Variants of a minibinder against a Bacillus ArpU regulator

The target is an ArpU family transcriptional regulator from Bacillus.

Target sequence: MNGGEPYCMNQLSFFEDIDEKEMRRLVVKELKNYKALCVRMKNQEEQAQAGCVVLFPKMKGDDKNHAIRFKQIERTLQNALDKDQRQIIELKYLGNEKVKDSYVYNELMMKRDNFYENKKIAIRLIAIALGII

Starting binder sequence: SRFSPEEFALLMRRLGEEAAQAAGDDDELEELLYLQIIDLRKQGRSEDLLAVADYYARNIPSEEVREYAREVKQ

The predicted pose of the binder on its target:
């Protein structure tokens, strides 16, 4: 931290600062969007294989943005994270049920310290790759 | 490199606020504790680390987080 700022909670190393908490919230939101986009892509593939049957009402103009977001998040998960970091994100955020961190680090056979360091790094790397920070 | 009494009081008040906001989300509290433990260990601040762990062990509603905090104190 550069000197000269007034004393405030963002200057205390004890708590996660407000900007980092907001960054994490936004990353988690995008990961949940990606989960839905994965399902969307599978449903669209099935419709195309069935001869392009339109089954549900649809707002105009959405497909291009969803496809771009899907590709960008997919590329981020594939290329911005190492194996451990990707496994953490996939198991914690991209499964069908909410799971505890303890389930994740036990399932991955990671020590608690290593898990939290890598989870923090993974979230920051995703934020960078998506331009959130 | 040690919490002043004023810094400690501020940190404990903030922790109480985070715990209240995170009610029912043990992961948020466990992650917060763990990142602070890592930071304090890197700085060699053993007394501050024990004070933080003691606070968590006594005051946080999640048994899983309290159990972890007790492990840190040992």
């Amino acid at each position: 931290m550069n000197g000269g700022e007034p004393y405030c909670m963002n200057q205390l190393s004890f708590f996660e600062d407000i900007d980092e908490k907001e960054m994490r919230r936004l990353v988690v939101k995008e990961l949940k969007n990606y989960k839905a986009l994965c399902v969307r892509m599978k449903n669209q593939e099935e419709q195309a294989q069935a001869g392009c049957v339109v089954l549900f009402p649809k707002m105009k103009g959405d497909d291009k943005n969803h496809a771009i977001r899907f590709k960008q998040i997919e590329r981020t998960l594939q290329n911005a994270l190492d194996k451990d970091q990707r496994q953490i994100i996939e198991l914690k955020y991209l499964g069908n049920e909410k799971v505890k961190d303890s389930y994740v680090y036990n399932e991955l056979m990671m020590k608690r310290d290593n898990f939290y360091e890598n989870k923090k790094i993974a979230i920051r790397l995703i934020a960078i790759a998506l331009g959130i920070i | 490199s040690r919490f002043s009494p004023e810094e400690f009081a501020l940190l404990m008040r903030r922790l109480g606020e985070e715990a209240a906001q995170a009610a029912g989300d043990d992961d948020e509290l466990e992650e917060l504790l763990y990142l602070q433990i890592i930071d304090l260990r890197k700085q060699g601040r053993s007394e501050d680390l024990l004070a933080v762990a003691d606070y968590y062990a006594r005051n946080i509603p999640s048994e899983e987080v309290r159990e972890y905090a007790r492990e840190v104190k040992q």

All structures and binding outcomes described here are computed predictions, not measurements.

The starting binder is the first template, the design a variant is built on and compared with. The first variant has aspartate in place of Tyr34, a helix 2 residue that lies against target Asp113 and Tyr116 and hydrogen-bonds to the Asp113 backbone. Grafting this onto the template loosens its predicted grip. No reliable pose emerges, but aspartate probably sacrifices ring packing and repels Asp113.

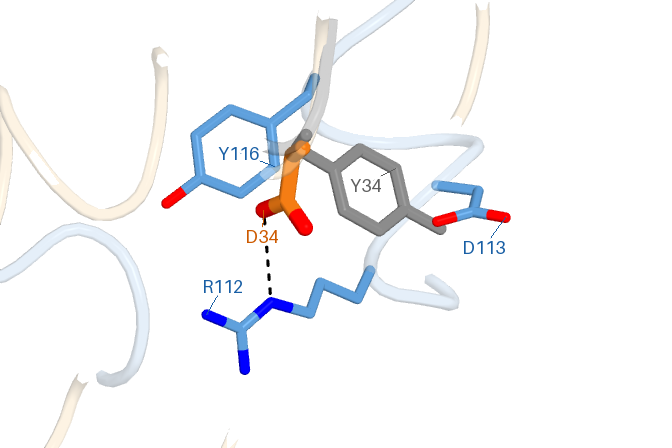
Aspartate in place of Tyr34, with the old side chain gray, the new one orange, and target Arg112, Asp113 and Tyr116 blue. These views use one predicted model apiece and draw its polar contacts as dashes; the text follows the consensus of the predictions, so the two can differ.

Next come lysine in place of Glu31 and leucine in place of Tyr56. Glu31 forms salt bridges with target Arg24 and Lys119, while Tyr56 has no steady target contact. The modelled interaction loses strength against the template. Its geometry is uncertain, though reversing a charge beside two basic partners is a plausible cause.

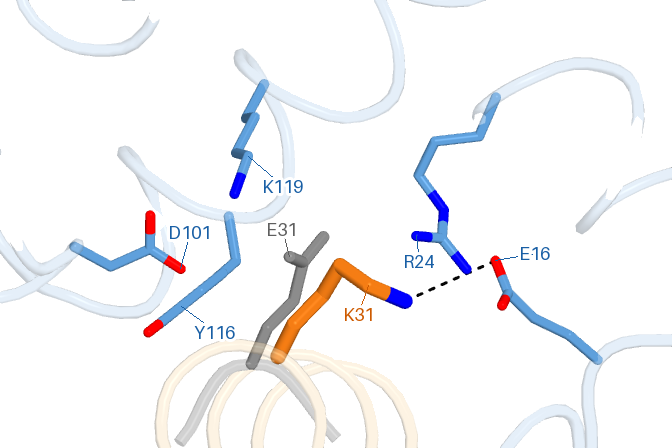
Lysine in place of Glu31, with target Arg24, Asp101 and Lys119.

Phenylalanine in place of Gln36 accompanies leucine in place of Tyr68. Gln36 touches target Phe14 and hydrogen-bonds to its backbone, and Tyr68 rests on target Arg112. The pair produces looser predicted binding, with no dependable pose. Losing either the hydrogen bond or the ring against arginine could be responsible.

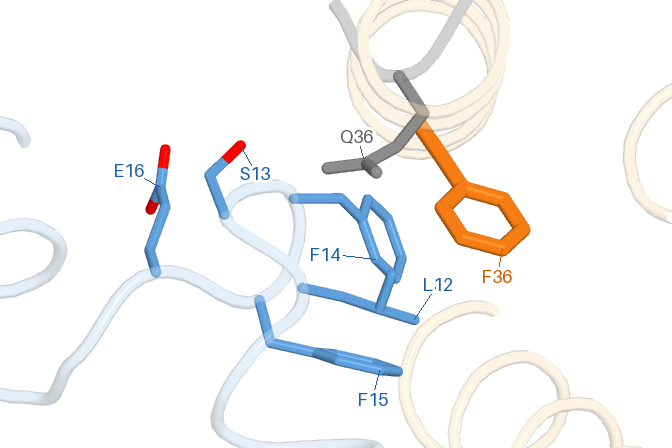
Phenylalanine in place of Gln36, with target Ser13, Phe14 and Phe15.

Another variant has aspartate in place of Glu28, which lacks a steady partner, and asparagine in place of the salt-bridging Glu31. With these introduced, computed affinity falls. The binder cannot be placed confidently, but a shorter, neutral residue 31 would presumably forfeit both bridges.

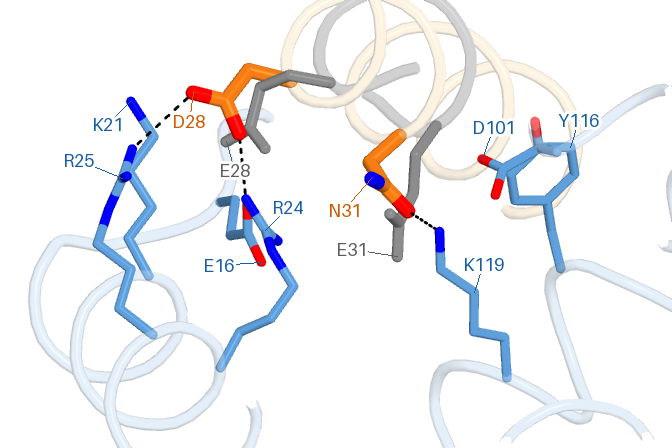
Asparagine in place of Glu31 and aspartate in place of Glu28, with target Arg24 and Lys119.

On helix 1, isoleucine in place of Arg14 and lysine in place of Leu15 alter two residues that touch target Phe15. Together they are predicted to reduce binding. The new contacts are unresolved; a charge where leucine met an aromatic ring may be costly, as may losing arginine's reach.

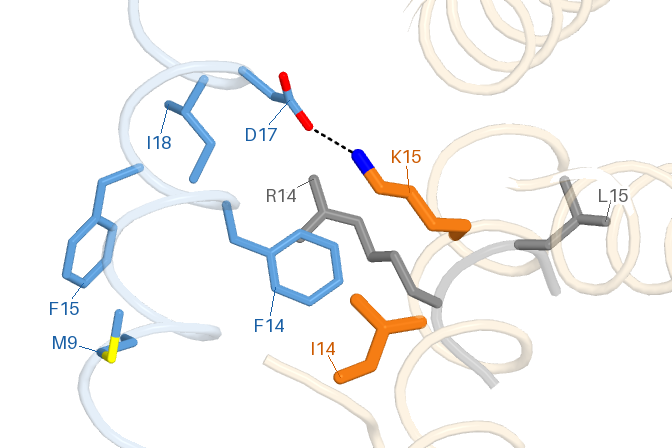
Lysine in place of Leu15 and isoleucine in place of Arg14, with target Phe14, Phe15 and Ile18.

Isoleucine in place of Leu11 is paired with arginine in place of Tyr34. Leu11 sits against target Phe14 and Phe15, and Tyr34 against target Asp113 and Tyr116. With both in place, the binder is expected to underperform the template. No clear pose results, though removing the ring at position 34 is again a suspect.

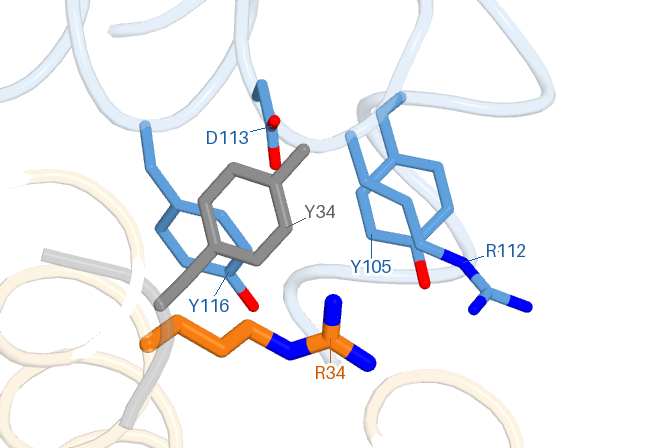
Arginine in place of Tyr34, with target Arg112, Asp113 and Tyr116.

Leucine in place of Gln36 changes only the residue that hydrogen-bonds to the backbone of target Phe14. This replacement loosens the template's modelled grip and leaves the pose uncertain. Leucine can pack but its side chain cannot hydrogen-bond, which suggests that glutamine's amide matters.

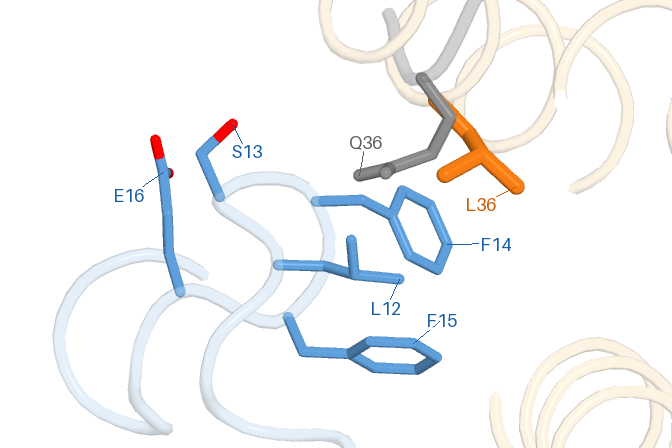
Leucine in place of Gln36, with target Ser13, Phe14 and Phe15.

The next variant puts tryptophan in place of both Asp27 and Glu64. Asp27 pairs with target Lys92, touches Lys100 and hydrogen-bonds to the Asp101 backbone; Glu64 pairs with target Lys100. The predicted interaction loses strength, without a trustworthy pose. Bulky neutral rings probably suit this lysine-bearing patch less well than acids do.

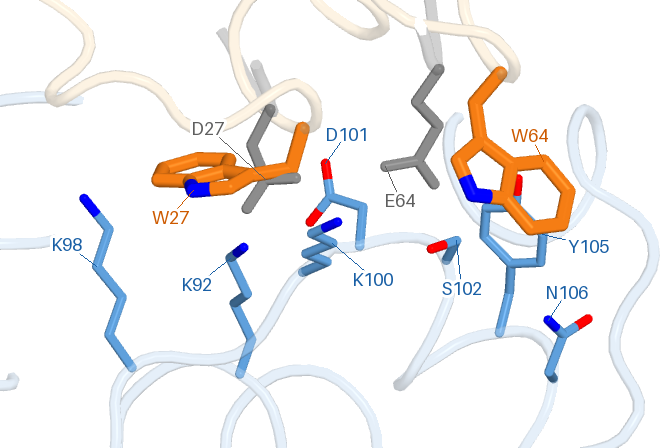
Tryptophan in place of Asp27 and Glu64, with target Lys92, Lys100 and Asp101.

Alanine in place of Glu7, which touches target Tyr7, comes with lysine in place of the unpartnered Glu28. Compared with the template, they produce roughly equivalent predicted binding and are not carried forward. Ala7 grazes target Gln11 and Leu12. Lys28 bridges to target Glu16 but approaches Arg24, so attraction and repulsion may cancel.

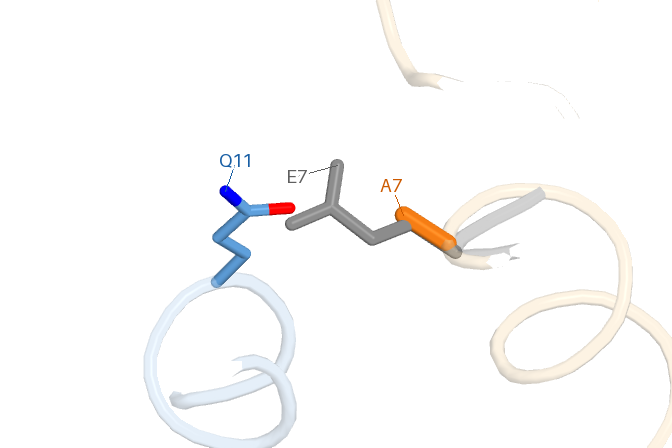
Alanine in place of Glu7, with target Gln11 and the old binder laid onto the new pose.

Tryptophan in place of Tyr34 enlarges the ring beside target Asp113 and Tyr116. With it introduced, predicted affinity rises, and this variant becomes the template. Trp34 rests against target Arg112 and Tyr116, and in the shifted pose binder Leu35 reaches Tyr116 and binder Ile38 reaches Asp113. Broader nonpolar packing seems to outweigh the backbone hydrogen bonds that binder positions 27 and 34 give up.

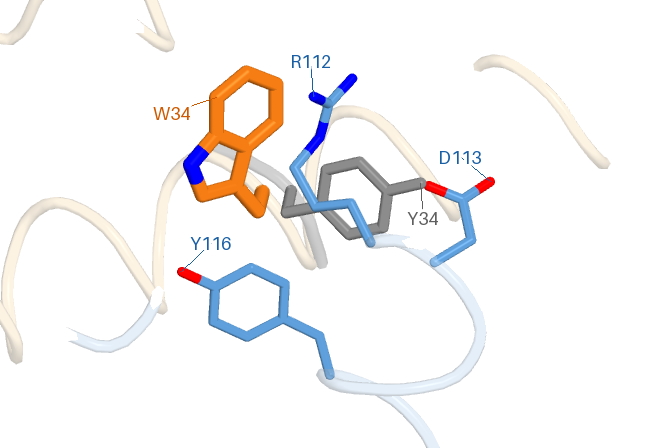
Tryptophan in place of Tyr34, with target Arg112, Asp113 and Tyr116.

Lysine in place of Glu28 returns, alongside tyrosine in place of Glu64. In this template, Glu28 bridges to target Arg24 and Glu64 hydrogen-bonds to target Ser102. The variant is predicted to underperform the template by a wide margin, with no settled pose. Lys28 was tolerated earlier, so the cost may lie with Tyr64 or with breaking the newly formed Arg24 bridge.

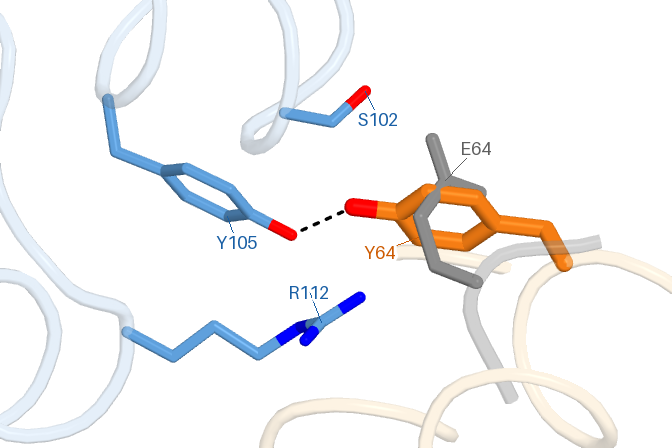
Tyrosine in place of Glu64, with target Ser102, Tyr105 and Arg112.

Tyrosine in place of Arg14 joins glutamate in place of Leu35. Arg14 contacts target Phe15, and Leu35 contacts target Tyr116 and Lys120. These replacements sharply reduce computed binding, and the arrangement is unresolved. Burying a carboxylate where leucine packed could be expensive, though Tyr14 may contribute.

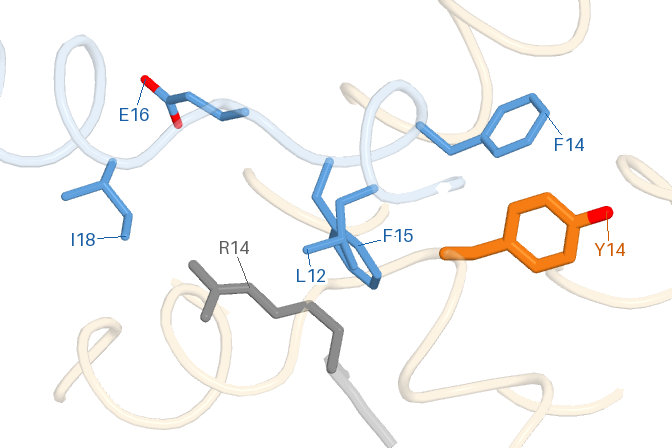
Tyrosine in place of Arg14, laid onto the earlier design's pose, with target Phe14, Phe15 and Ile18.

Glutamate in place of Asp25, a loop residue paired with target Lys98, comes with isoleucine in place of Gln36, the partner of target Phe14. Grafting both onto the template loosens its predicted grip. The pose shifts, Glu25 only brushes Lys98, and Ile36 touches Phe14 without the hydrogen bond. Either lost polar contact could explain this.

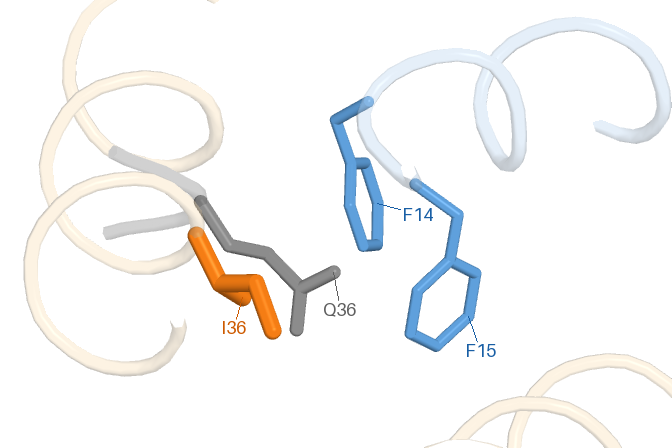
Isoleucine in place of Gln36, with target Phe14 and Phe15.

Next are glutamine in place of Glu6, which has no steady target contact, and isoleucine in place of Leu35, which meets target Tyr116 and Lys120. The modelled interaction loses strength. Gln6 stays unengaged, Ile35 keeps only Lys120, and binder Arg14 leaves target Phe15 as the pose shifts. Branching nearer the backbone may fit position 35 poorly.

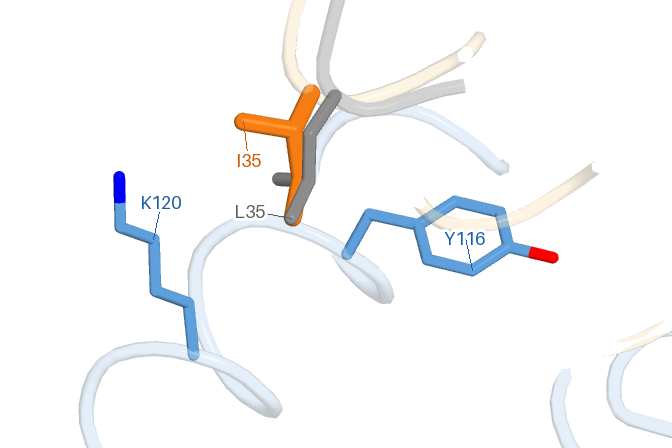
Isoleucine in place of Leu35, with target Tyr116 and Lys120.

Alanine goes in place of both Ser1, which has no steady partner, and Glu30, which now just grazes target Tyr116. The pair produces tighter predicted binding and joins the template. Neither alanine adds a contact, but the pose shifts and binder Asp27 regains target Lys100 and the Asp101 backbone. Alanine's preference for helices might help, though the contacts give no clear explanation.

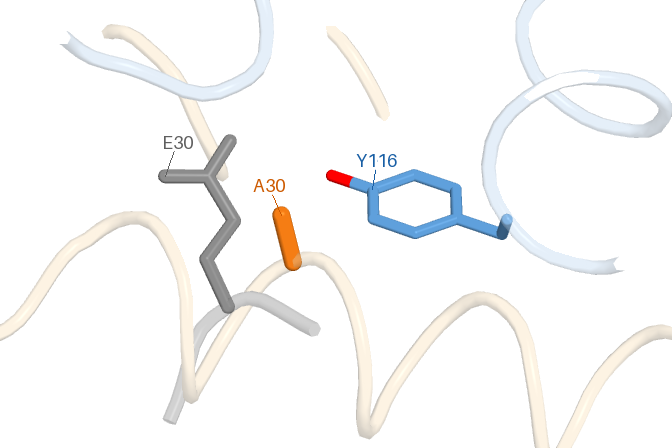
Alanine in place of Glu30, with target Tyr116.

Asparagine in place of Asp27 and tyrosine in place of Glu71 change acids that pair with target Lys92 and Arg112, respectively. With these introduced, computed affinity falls steeply, and no pose is convincing. Asparagine nearly preserves aspartate's shape, so lost charge at one or both sites is a likely cause.

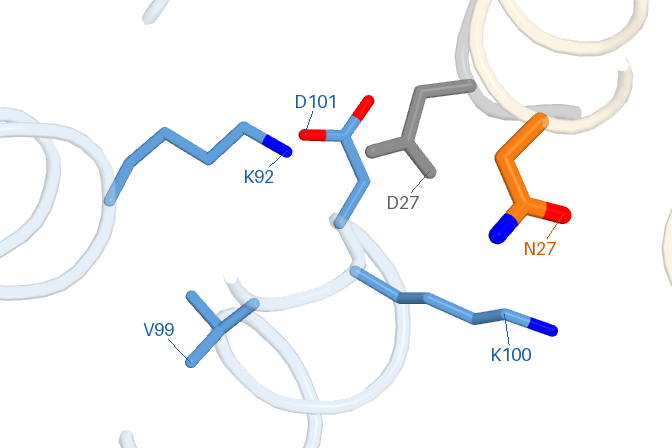
Asparagine in place of Asp27, laid onto the earlier design's pose, with target Lys92, Lys100 and Asp101.

Tyrosine in place of Leu11 comes with alanine in place of Glu18. Leu11 touches target Phe14 and Phe15, while Glu18 touches Phe15 and bridges to target Lys21. With both in place, the binder is predicted to outperform the template and takes over that role. In a shifted pose, Tyr11 keeps both phenylalanines and adds target Met9 and Leu12, while Ala18 meets target Ile18. Wider hydrophobic contact probably repays the lost bridge, though neither replacement is tested alone.

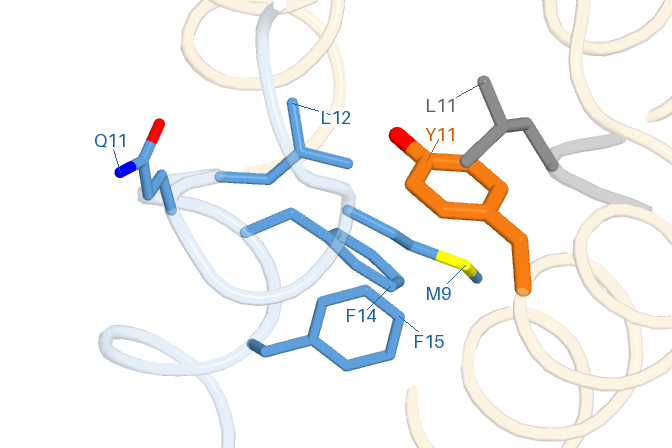
Tyrosine in place of Leu11, with target Met9, Leu12, Phe14 and Phe15.

Tyrosine in place of Arg14 is now combined with isoleucine in place of Trp34. Here Arg14 lies along target Phe14, Phe15 and Ile18 and bridges to Asp19, while Trp34 covers target Asp113, Tyr116 and Glu117. The replacements greatly reduce predicted binding. The pose shifts, Tyr14 finds no steady partner, and Ile34 keeps only Tyr116, so both helices probably lose support.

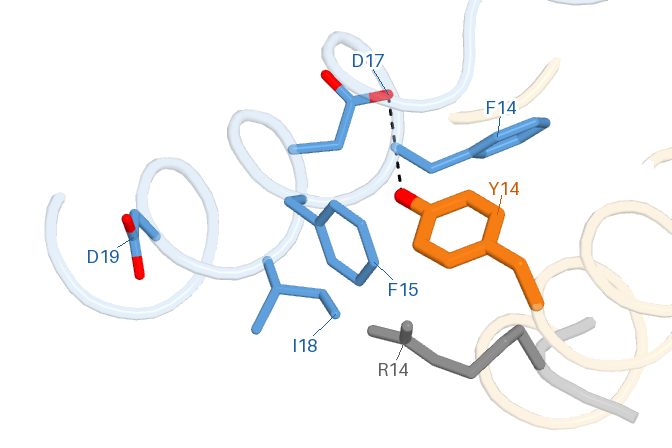
Tyrosine in place of Arg14, with target Phe14, Phe15, Ile18 and Asp19.

The best design in the series carries Ala1, Tyr11, Ala18, Ala30 and Trp34. Its predicted binding is far better than that of the starting binder, and its interface is modelled with confidence.

Final binder sequence: ARFSPEEFALYMRRLGEAAAQAAGDDDELAELLWLQIIDLRKQGRSEDLLAVADYYARNIPSEEVREYAREVKQ

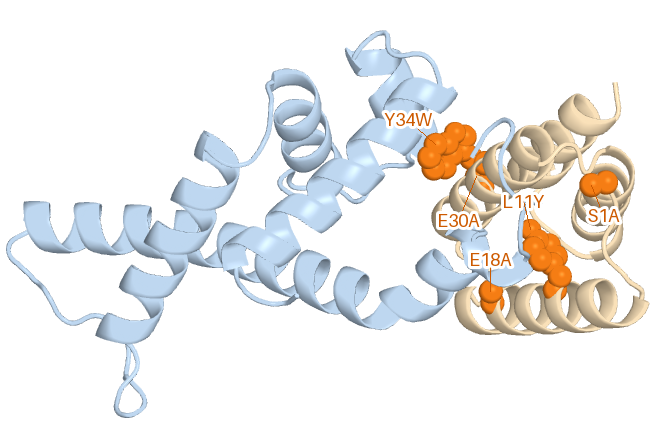
The whole final complex, with the target pale blue, the binder pale orange and side chains that differ from the start as orange spheres.

The predictions favor a binder that covers two target patches with large rings: Tyr11 against target Met9, Leu12, Phe14 and Phe15, and Trp34 against target Tyr116 and its neighbors. Only the tryptophan's benefit is isolated, since Tyr11 and the alanines arrive in pairs. Around these rings, the favored binder keeps a long arginine at 14, leucines at 15 and 35, and glutamine at 36, with small side chains at 18 and 30.

They also favor acids facing the target's basic residues: binder Asp27 with Lys92, Glu31 with Lys119, Glu64 with Lys100 and Glu71 with Arg112. Judging mostly from paired replacements, the changes to avoid are neutralizing or reversing those acids, charging the two leucine positions, putting a hydrophobic residue at 14 or 36, and removing the ring at 34.